Target, an HPr family phosphocarrier protein from Lentisphaerota: MASKTVTIQNPHGIHVRPAMLIVKATQGYSGTITVCRPGETEINLNSALALMALALRLGDTVTVCVNGPDEKQKCNEISELIASKFDFPDT

Starting binder, a nanobody (VHH) of 119 residues: QVQLVESGGGLVQAGGSLRLSCAASGITLSDVSVGWYRQAPGKERELVAGIVVVNGKIYYADSVKGRFTISRDNAKNTVYLQMNSLKPEDTAVYYCAALDEYTTLRAYWGQGTQVTVSS

Backbone model:
Amino acid sequence: MASKTVTIQNPHGIHVRPAMLIVKATQGYSGTITVCRPGETEINLNSALALMALALRLGDTVTVCVNGPDEKQKCNEISELIASKFDFPDT
Amino acid sequence: QVQLVESGGGLVQAGGSLRLSCAASGITLSDVSVGWYRQAPGKERELVAGIVVVNGKIYYADSVKGRFTISRDNAKNTVYLQMNSLKPEDTAVYYCAALDEYTTLRAYWGQGTQVTVSS
Repeated sequence: MASKTVTIQNPHGIHVRPAMLIVKATQGYSGTITVCRPGETEINLNSALALMALALRLGDTVTVCVNGPDEKQKCNEISELIASKFDFPDT
Repeated sequence: QVQLVESGGGLVQAGGSLRLSCAASGITLSDVSVGWYRQAPGKERELVAGIVVVNGKIYYADSVKGRFTISRDNAKNTVYLQMNSLKPEDTAVYYCAALDEYTTLRAYWGQGTQVTVSS
């Protein structure tokens, strides 16, 4: 298992467009990828709706956990994406 | 062409109830994730409630848990939001959304329905 904690950098948080792009990056991975807020129950990162339910906003922290093939590299990949600036309008 | 049409909004006193409906055409709601979002003036649009297509799991914003219930009638291709114990803080434009999370990565939005809760 690999894990990494990152801070949300997107000014409008993880809304529909960022959430869908993040989940797209998990498609085809044979292992498991979960996310959680500190001290909260993990959710499987296989639905943008589930990710949006965390209500992640600018400055919030989230922990990414990956269990499977090349888990360290995959964990870094997904963590960097979650912490990126997506620069989409809120539409 | 995909069309989502919300109805059921209006003015209601605090403590009251409203039922929002979202009728879809051009898309089958049982094939996509569906949800209700709201946006108050000067605030970010936020998820209120949603149904995930792949497993049927339902999510609610913490601020509405126990007061709001999302449901779907597949025969009518319609999703509902039952809103009970309404508070002035629930005042917003409510949007229905259909999310094709796995194929097209497209989100379809209705035009919104205003909900105003007076104290």

The site is mostly helical, made up of target V16, M20, V23, K24, A48, L49, A50, M52 and A53, with H12, Q27, I43, N46 and S47 in loops. The nanobody, numbered sequentially rather than by an antibody scheme, meets it with both CDRs and framework. Framework Y37, L47 and W109 cover target M52, A53 and V16, while framework E44 hydrogen-bonds to target H12.

All structures and binding effects here come from prediction, and none from measurement. Each variant is built on and compared with the baseline, the best design so far. Mutations are always in the binder, and the residues they contact are the target's.

## S33Y, G50R, R106P and A107F

S33 in CDR1 and G50 in CDR2 graze target L49, while R106 and A107 in CDR3 graze M20 and V16, respectively. For this variant, we'd expect binding to be far weaker than the baseline's. No reliable pose emerges. Three small residues become bulky and a proline constrains CDR3, so crowding or loop distortion is plausible, but no single mutation can be blamed.

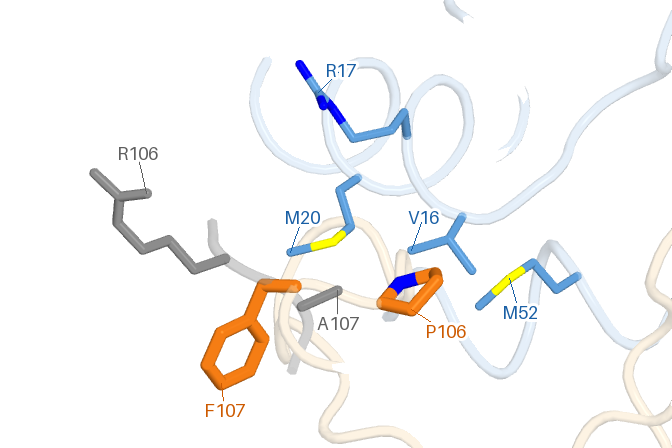
A107F and R106P overlaid on the baseline pose near target V16, R17, M20 and M52, with old side chains gray, new ones orange and target residues blue. The close-ups each come from a single predicted structure, whose polar contacts are dashed; the text follows the consensus of the predictions, so the two can differ.

## L105I

L105 in CDR3 rests against target K24. Swapping in isoleucine is predicted to leave the nanobody an equally good binder. I105 keeps K24 and adds M20, and binder S33 settles against L49. Rearranging an aliphatic side chain of the same size apparently gains little here.

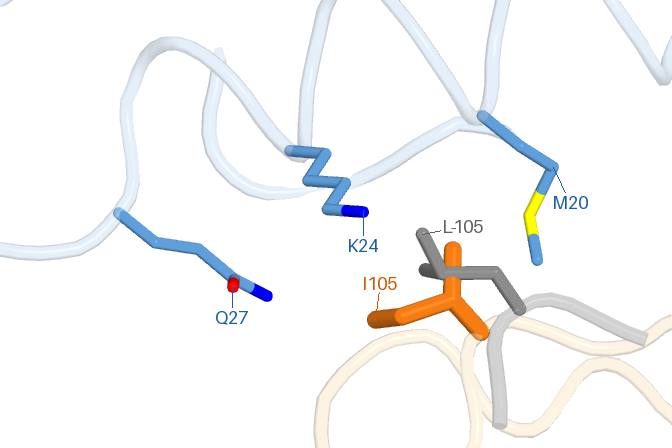
L105I with target M20, K24 and Q27.

## S33G, V52S, Y59D and Y102K

S33 grazes target L49. In CDR2, V52 lies against S47 and L49, and Y59 covers A50 and A53. Y102 in CDR3 hydrogen-bonds to the N46 backbone. In the model, this variant looks like a far worse binder than the baseline, and it has no dependable pose. Making CDR2 polar probably suits this nonpolar patch badly, though the four effects cannot be separated.

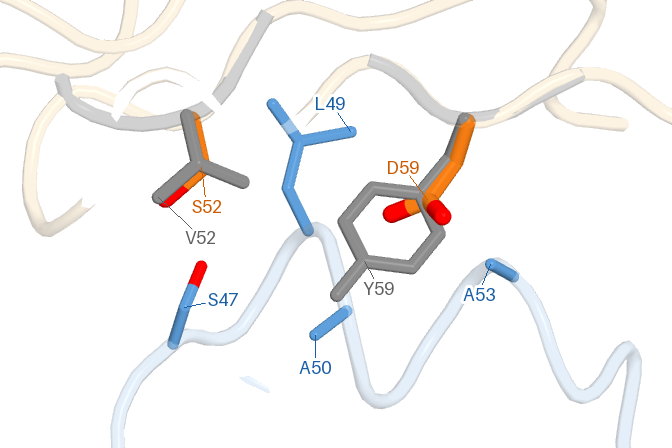
Y59D and V52S overlaid on the baseline pose near target S47, L49, A50 and A53.

## L105Y

Tyrosine replaces the CDR3 leucine that sits against target K24. The variant is predicted to outperform the baseline, and it takes over that role. Y105 spans V23, K24 and Q27, while binder E101 gains contact with M20 and a hydrogen bond to the L49 backbone. A flat ring probably lies well along the nonpolar stem of the lysine, and may help seat the rest of the loop.

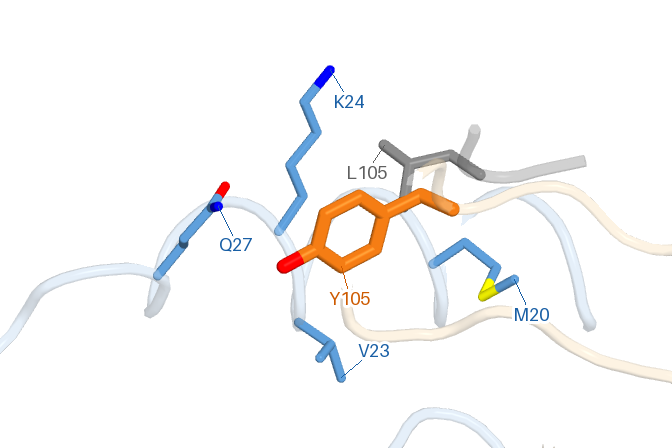
L105Y with target M20, V23, K24 and Q27.

## E101M

E101 in CDR3 touches target M20 and S47, and hydrogen-bonds to S47 and the backbone of A48 and L49. With methionine, we'd expect far weaker binding than the baseline's. The model finds no convincing pose. Methionine has similar reach but no carboxylate, so it probably leaves those polar groups without a good partner.

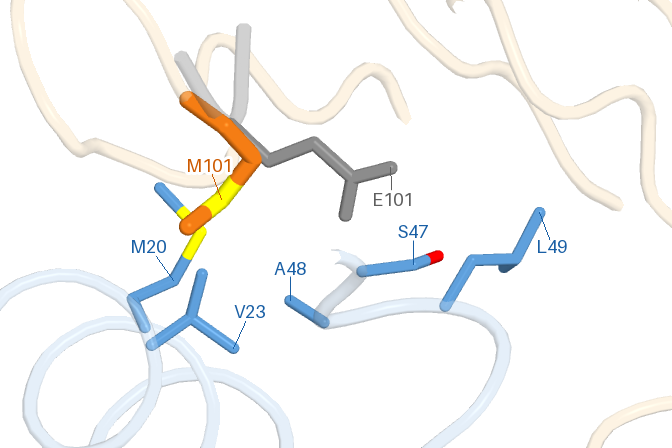
E101M with target M20, S47, A48 and L49.

## V52P

V52 in CDR2 contacts target S47 and L49. Swapping in proline is predicted to make the nanobody a much weaker binder. P52 keeps only L49. That small change in contacts hardly explains the drop; proline may also distort CDR2, since it restricts the backbone and removes an amide hydrogen.

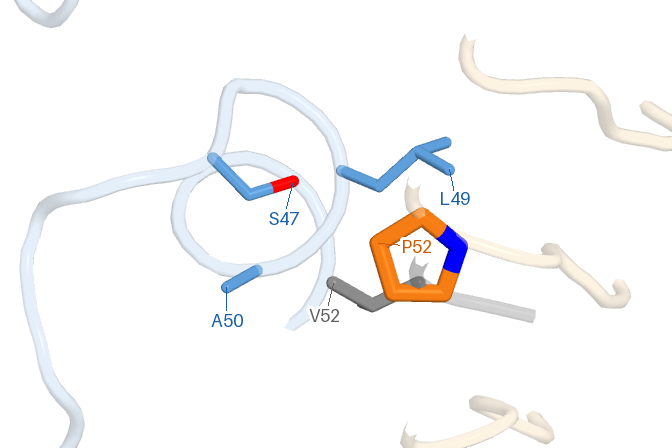
V52P with target S47, L49 and A50.

## V34M

V34 in CDR1 makes only glancing contact with target L49. As modelled, V34M looks like neither a better nor a worse binder than the baseline, and is not kept. M34 is just as marginal to the interface, probably because this side chain points into the nanobody's core.

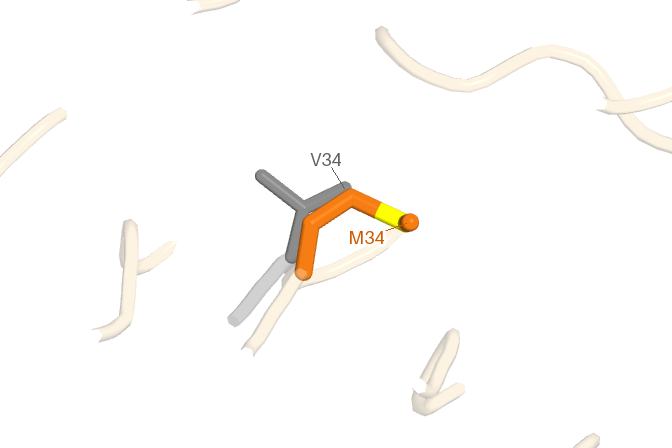
V34M, with no target residue close enough to draw.

## Y105H

Y105 lies across target V23, K24 and Q27. With histidine there, the binder is predicted to perform like the baseline, so tyrosine stays. H105 holds only K24, and binder V52 picks up A50. Since the smaller ring does as well, a flat face against K24 may matter more than reaching V23 and Q27.

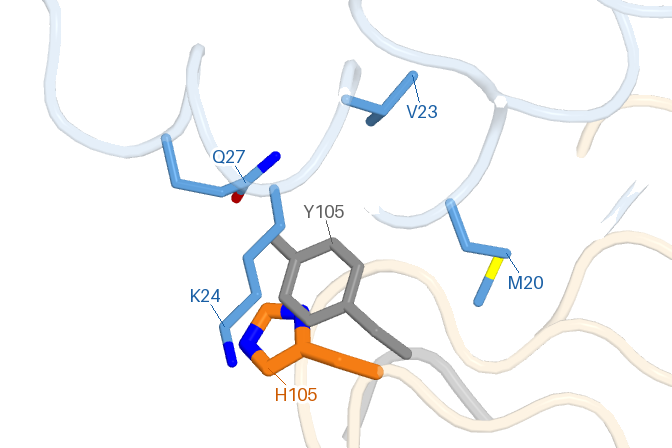
Y105H with target M20, V23, K24 and Q27.

## G50L, Y102F, Y105V and A107I

G50 brushes target L49, Y102 now only brushes Q27 and N46, and A107 brushes V16 and M20. Y105 covers V23, K24 and Q27. We'd expect this variant to bind far more weakly than the baseline, and it cannot be placed reliably on the target. Losing the ring at 105 may contribute. Like the first variant, it also enlarges positions 50 and 107, where room may be short, though neither is tested alone.

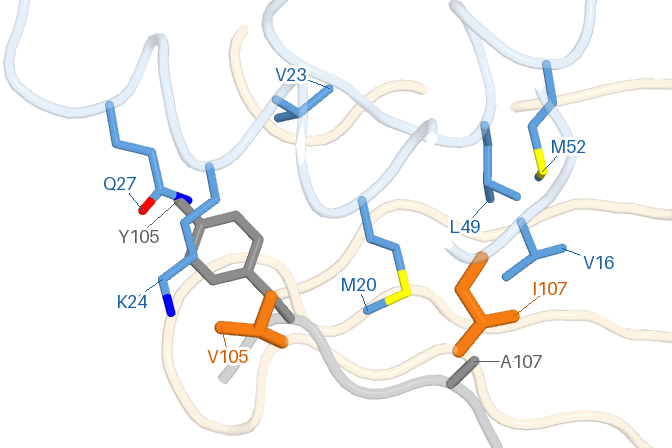
Y105V and A107I with target V16, M20, V23, K24, Q27, L49 and M52.

## Y59L

Y59 in CDR2 covers target A50 and A53. Swapping in leucine leaves a much weaker binder in the prediction. L59 touches L49 and A50 but misses A53. Elsewhere, binder L47 loses M52 and Y105 loses V23. The broad tyrosine probably suits the shallow surface formed by the alanines, and helps set the angle of the whole nanobody.

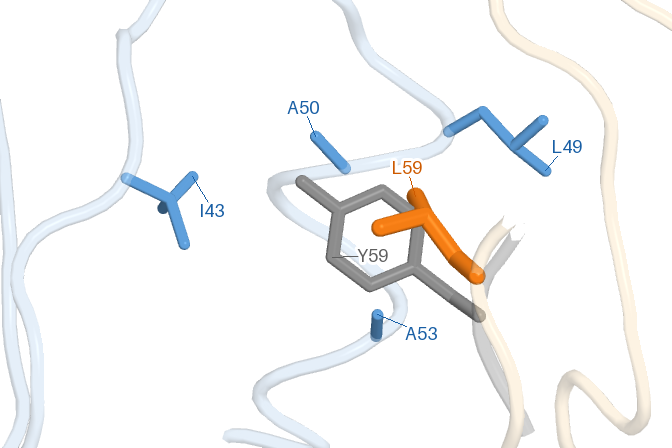
Y59L with target I43, L49, A50 and A53.

## D100L

D100 in CDR3 only skims target M20. The D100L variant looks, computationally, like a far worse binder than the baseline, with no trustworthy pose. Target contacts do not explain this. An acidic side chain here may support the shape of CDR3 or favor exposure to water.

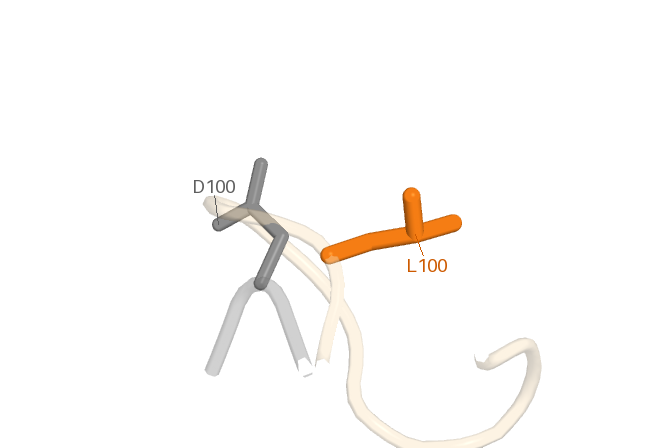
D100L overlaid on the baseline pose, with no target residue close enough to draw.

## E101P

Proline replaces the glutamate that hydrogen-bonds to target S47 and the A48 and L49 backbone. The binder is predicted to underperform the baseline by a wide margin, and no pose is well supported. Proline cannot supply those side-chain hydrogen bonds and may also bend the loop.

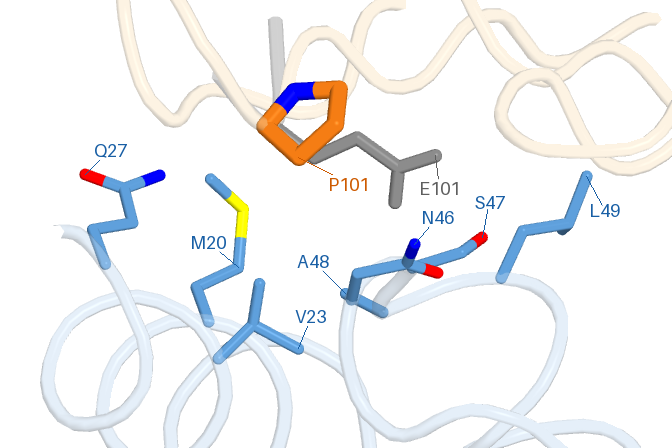
E101P with target M20, S47, A48 and L49.

## E101V

Valine takes the place of the same glutamate, next to target M20 and S47 to L49. We'd expect binding far weaker than the baseline's, again without a credible pose. Long, cyclic and branched nonpolar replacements all fare alike, which points to the carboxylate as the likely requirement. Backbone amides at the start of a helix are classic partners for such a group.

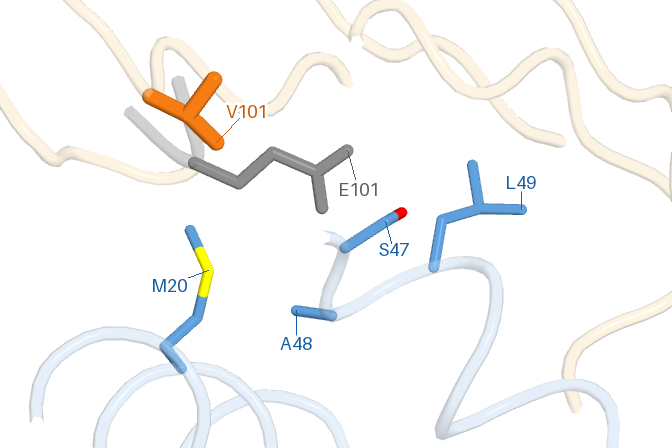
E101V overlaid on the baseline pose near target M20, S47, A48 and L49.

## Y102L

Y102 sits at the edge of the interface, lightly touching target Q27 and N46. Swapping in leucine is predicted to give a stronger binder, and this becomes the baseline. L102 merely grazes Q27, so new contacts do not account for the gain. The smaller side chain may let CDR3 settle more comfortably.

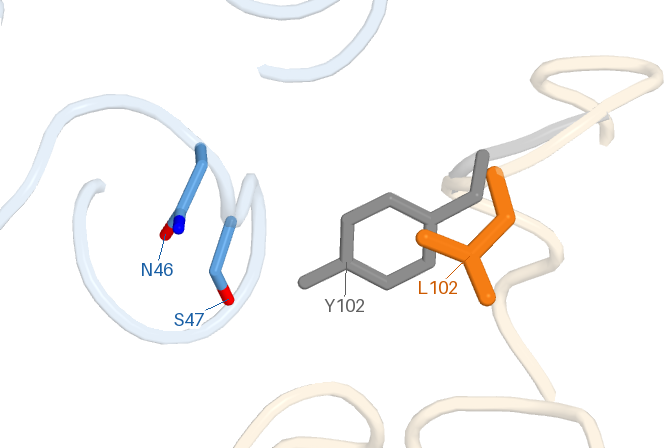
Y102L with target N46 and S47.

## D31T, G35S, D100E and R106E

In CDR1, D31 has no lasting target contact and G35 skims L49. In CDR3, D100 and R106 skim M20. The modelled variant looks like a better binder than the baseline, and all four mutations carry forward.

S35 now presses against L49, as does binder L47, and the backbone of binder L102 hydrogen-bonds to Q27. T31 stays clear of the target, and E100 and E106 remain peripheral. Serine may fill a small gap beside L49, but the gain belongs to the group.

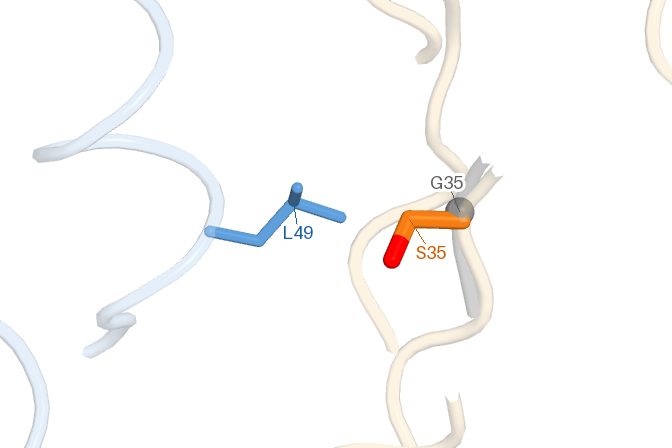
G35S with target L49.

## L99G

L99 in CDR3 lies against target M20. With glycine, the binder is predicted to fall far short of the baseline, and it yields no reliable pose. Removing the side chain probably leaves a hydrophobic cavity and makes the base of the loop more flexible.

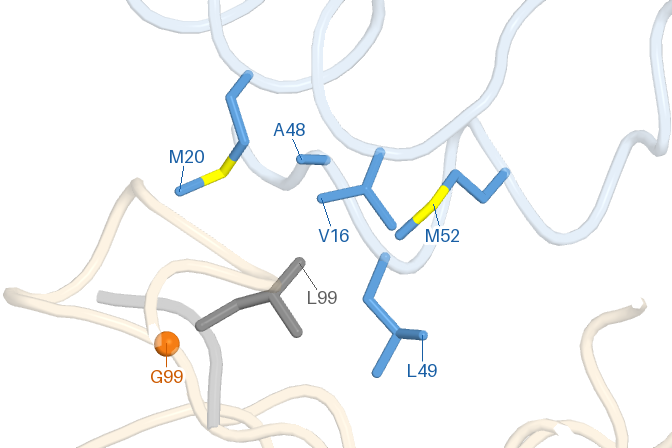
L99G overlaid on the baseline pose near target V16, M20, A48, L49 and M52.

## Y59F, L99I, E100D and Y105L

Y59 covers target A50 and A53, L99 contacts M20, E100 skims M20, and Y105 spans V23, K24 and Q27. For this variant, we'd expect much weaker binding than the baseline's.

F59 shifts to L49 and A53, I99 only brushes V16, L49 and M52, D100 loses touch with the target, and L105 meets M20 and K24. Binder V52 gains A50, but Y37 and W109 both come off V16, and the L102 hydrogen bond to Q27 disappears. Undoing L105Y probably contributes, though the loosening may have several causes.

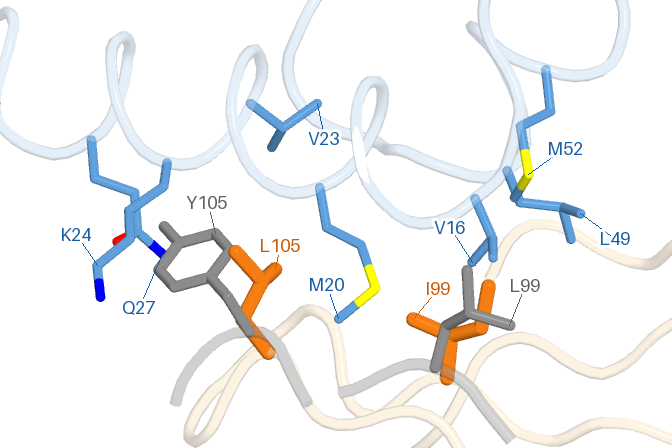
Y105L and L99I with target V16, M20, V23, K24, Q27, L49 and M52.

## L99I

Here isoleucine alone replaces the leucine against target M20. The swap is predicted to leave a weaker binder, though the drop is smaller than with glycine. I99 still contacts M20 and binder E101 gains A48, but Y37 loses V16. Branching next to the backbone probably fits less well, suggesting that leucine's shape matters as well as its hydrophobicity.

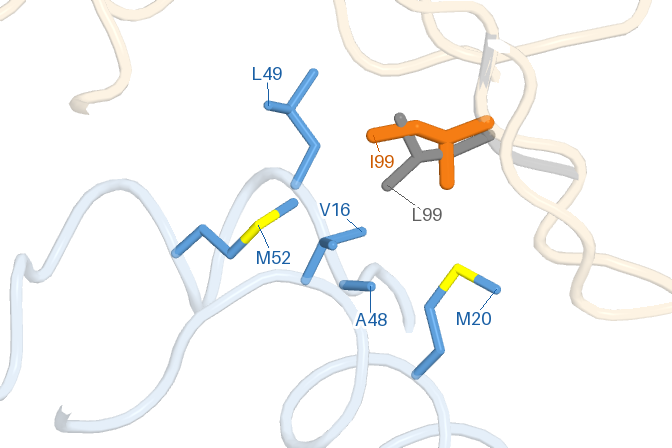
L99I with target V16, M20, A48, L49 and M52.

## E100D

E100, which skims target M20, reverts to aspartate. In the prediction, this looks like neither a better nor a worse binder, so glutamate stays. D100 also skims M20, and the hydrogen bond from binder L102 to Q27 is lost at no evident cost. Either acid seems to serve, so D100E probably contributes little to the earlier four-mutation gain.

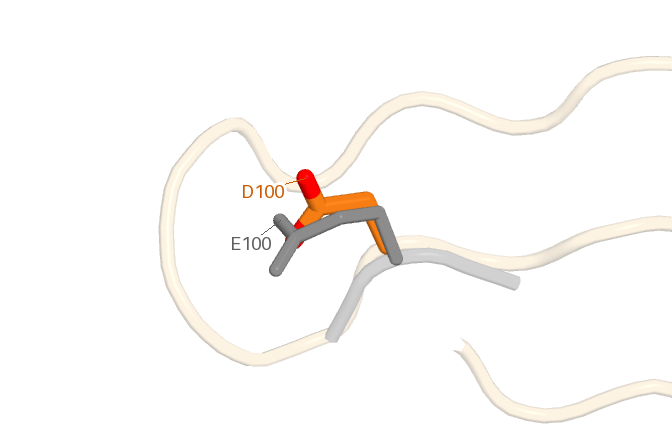
E100D, with no target residue close enough to draw.

## What this target wants

The best design carries D31T, G35S, D100E, Y102L, L105Y and R106E. Its modelled interface is confident, and it is predicted to bind far better than the starting nanobody.

Final sequence: QVQLVESGGGLVQAGGSLRLSCAASGITLSTVSVSWYRQAPGKERELVAGIVVVNGKIYYADSVKGRFTISRDNAKNTVYLQMNSLKPEDTAVYYCAALEELTTYEAYWGQGTQVTVSS

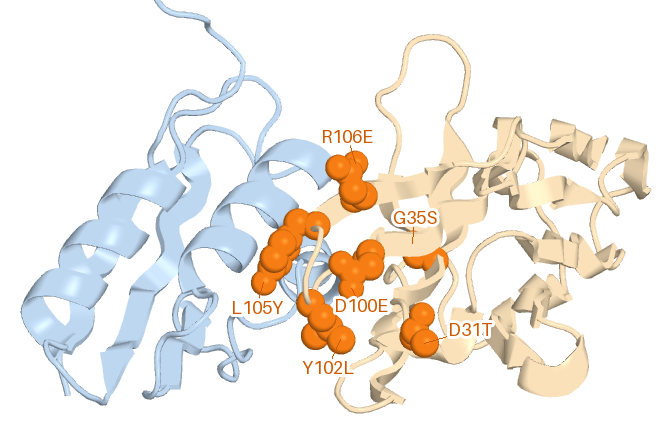
The final complex, with the target pale blue, the binder pale orange and side chains that differ from the start as orange spheres.

The predictions favor a polar anchor amid closely fitted nonpolar contacts. The anchor is binder E101, which hydrogen-bonds to target S47 and the backbone of A48 and L49. Around it, they favor leucine at 99 against M20, tyrosine at 59 over A50 and A53, and a ring at 105, tyrosine or histidine, against K24. Position 102 does better with leucine than tyrosine, and position 100 accepts either acid.

Target L49 is surrounded by binder S33, S35, L47 and V52. Framework Y37, L47 and W109 cover target V16, M52 and A53, and E44 bonds to H12, though these framework residues are never varied.

The predictions argue against nonpolar residues at 101, leucine at 59 or 100, proline at 52, and glycine or isoleucine at 99. Bulk at 50 and 107 and polar replacements at 52 and 59 also look risky, but that evidence comes only from combined mutations.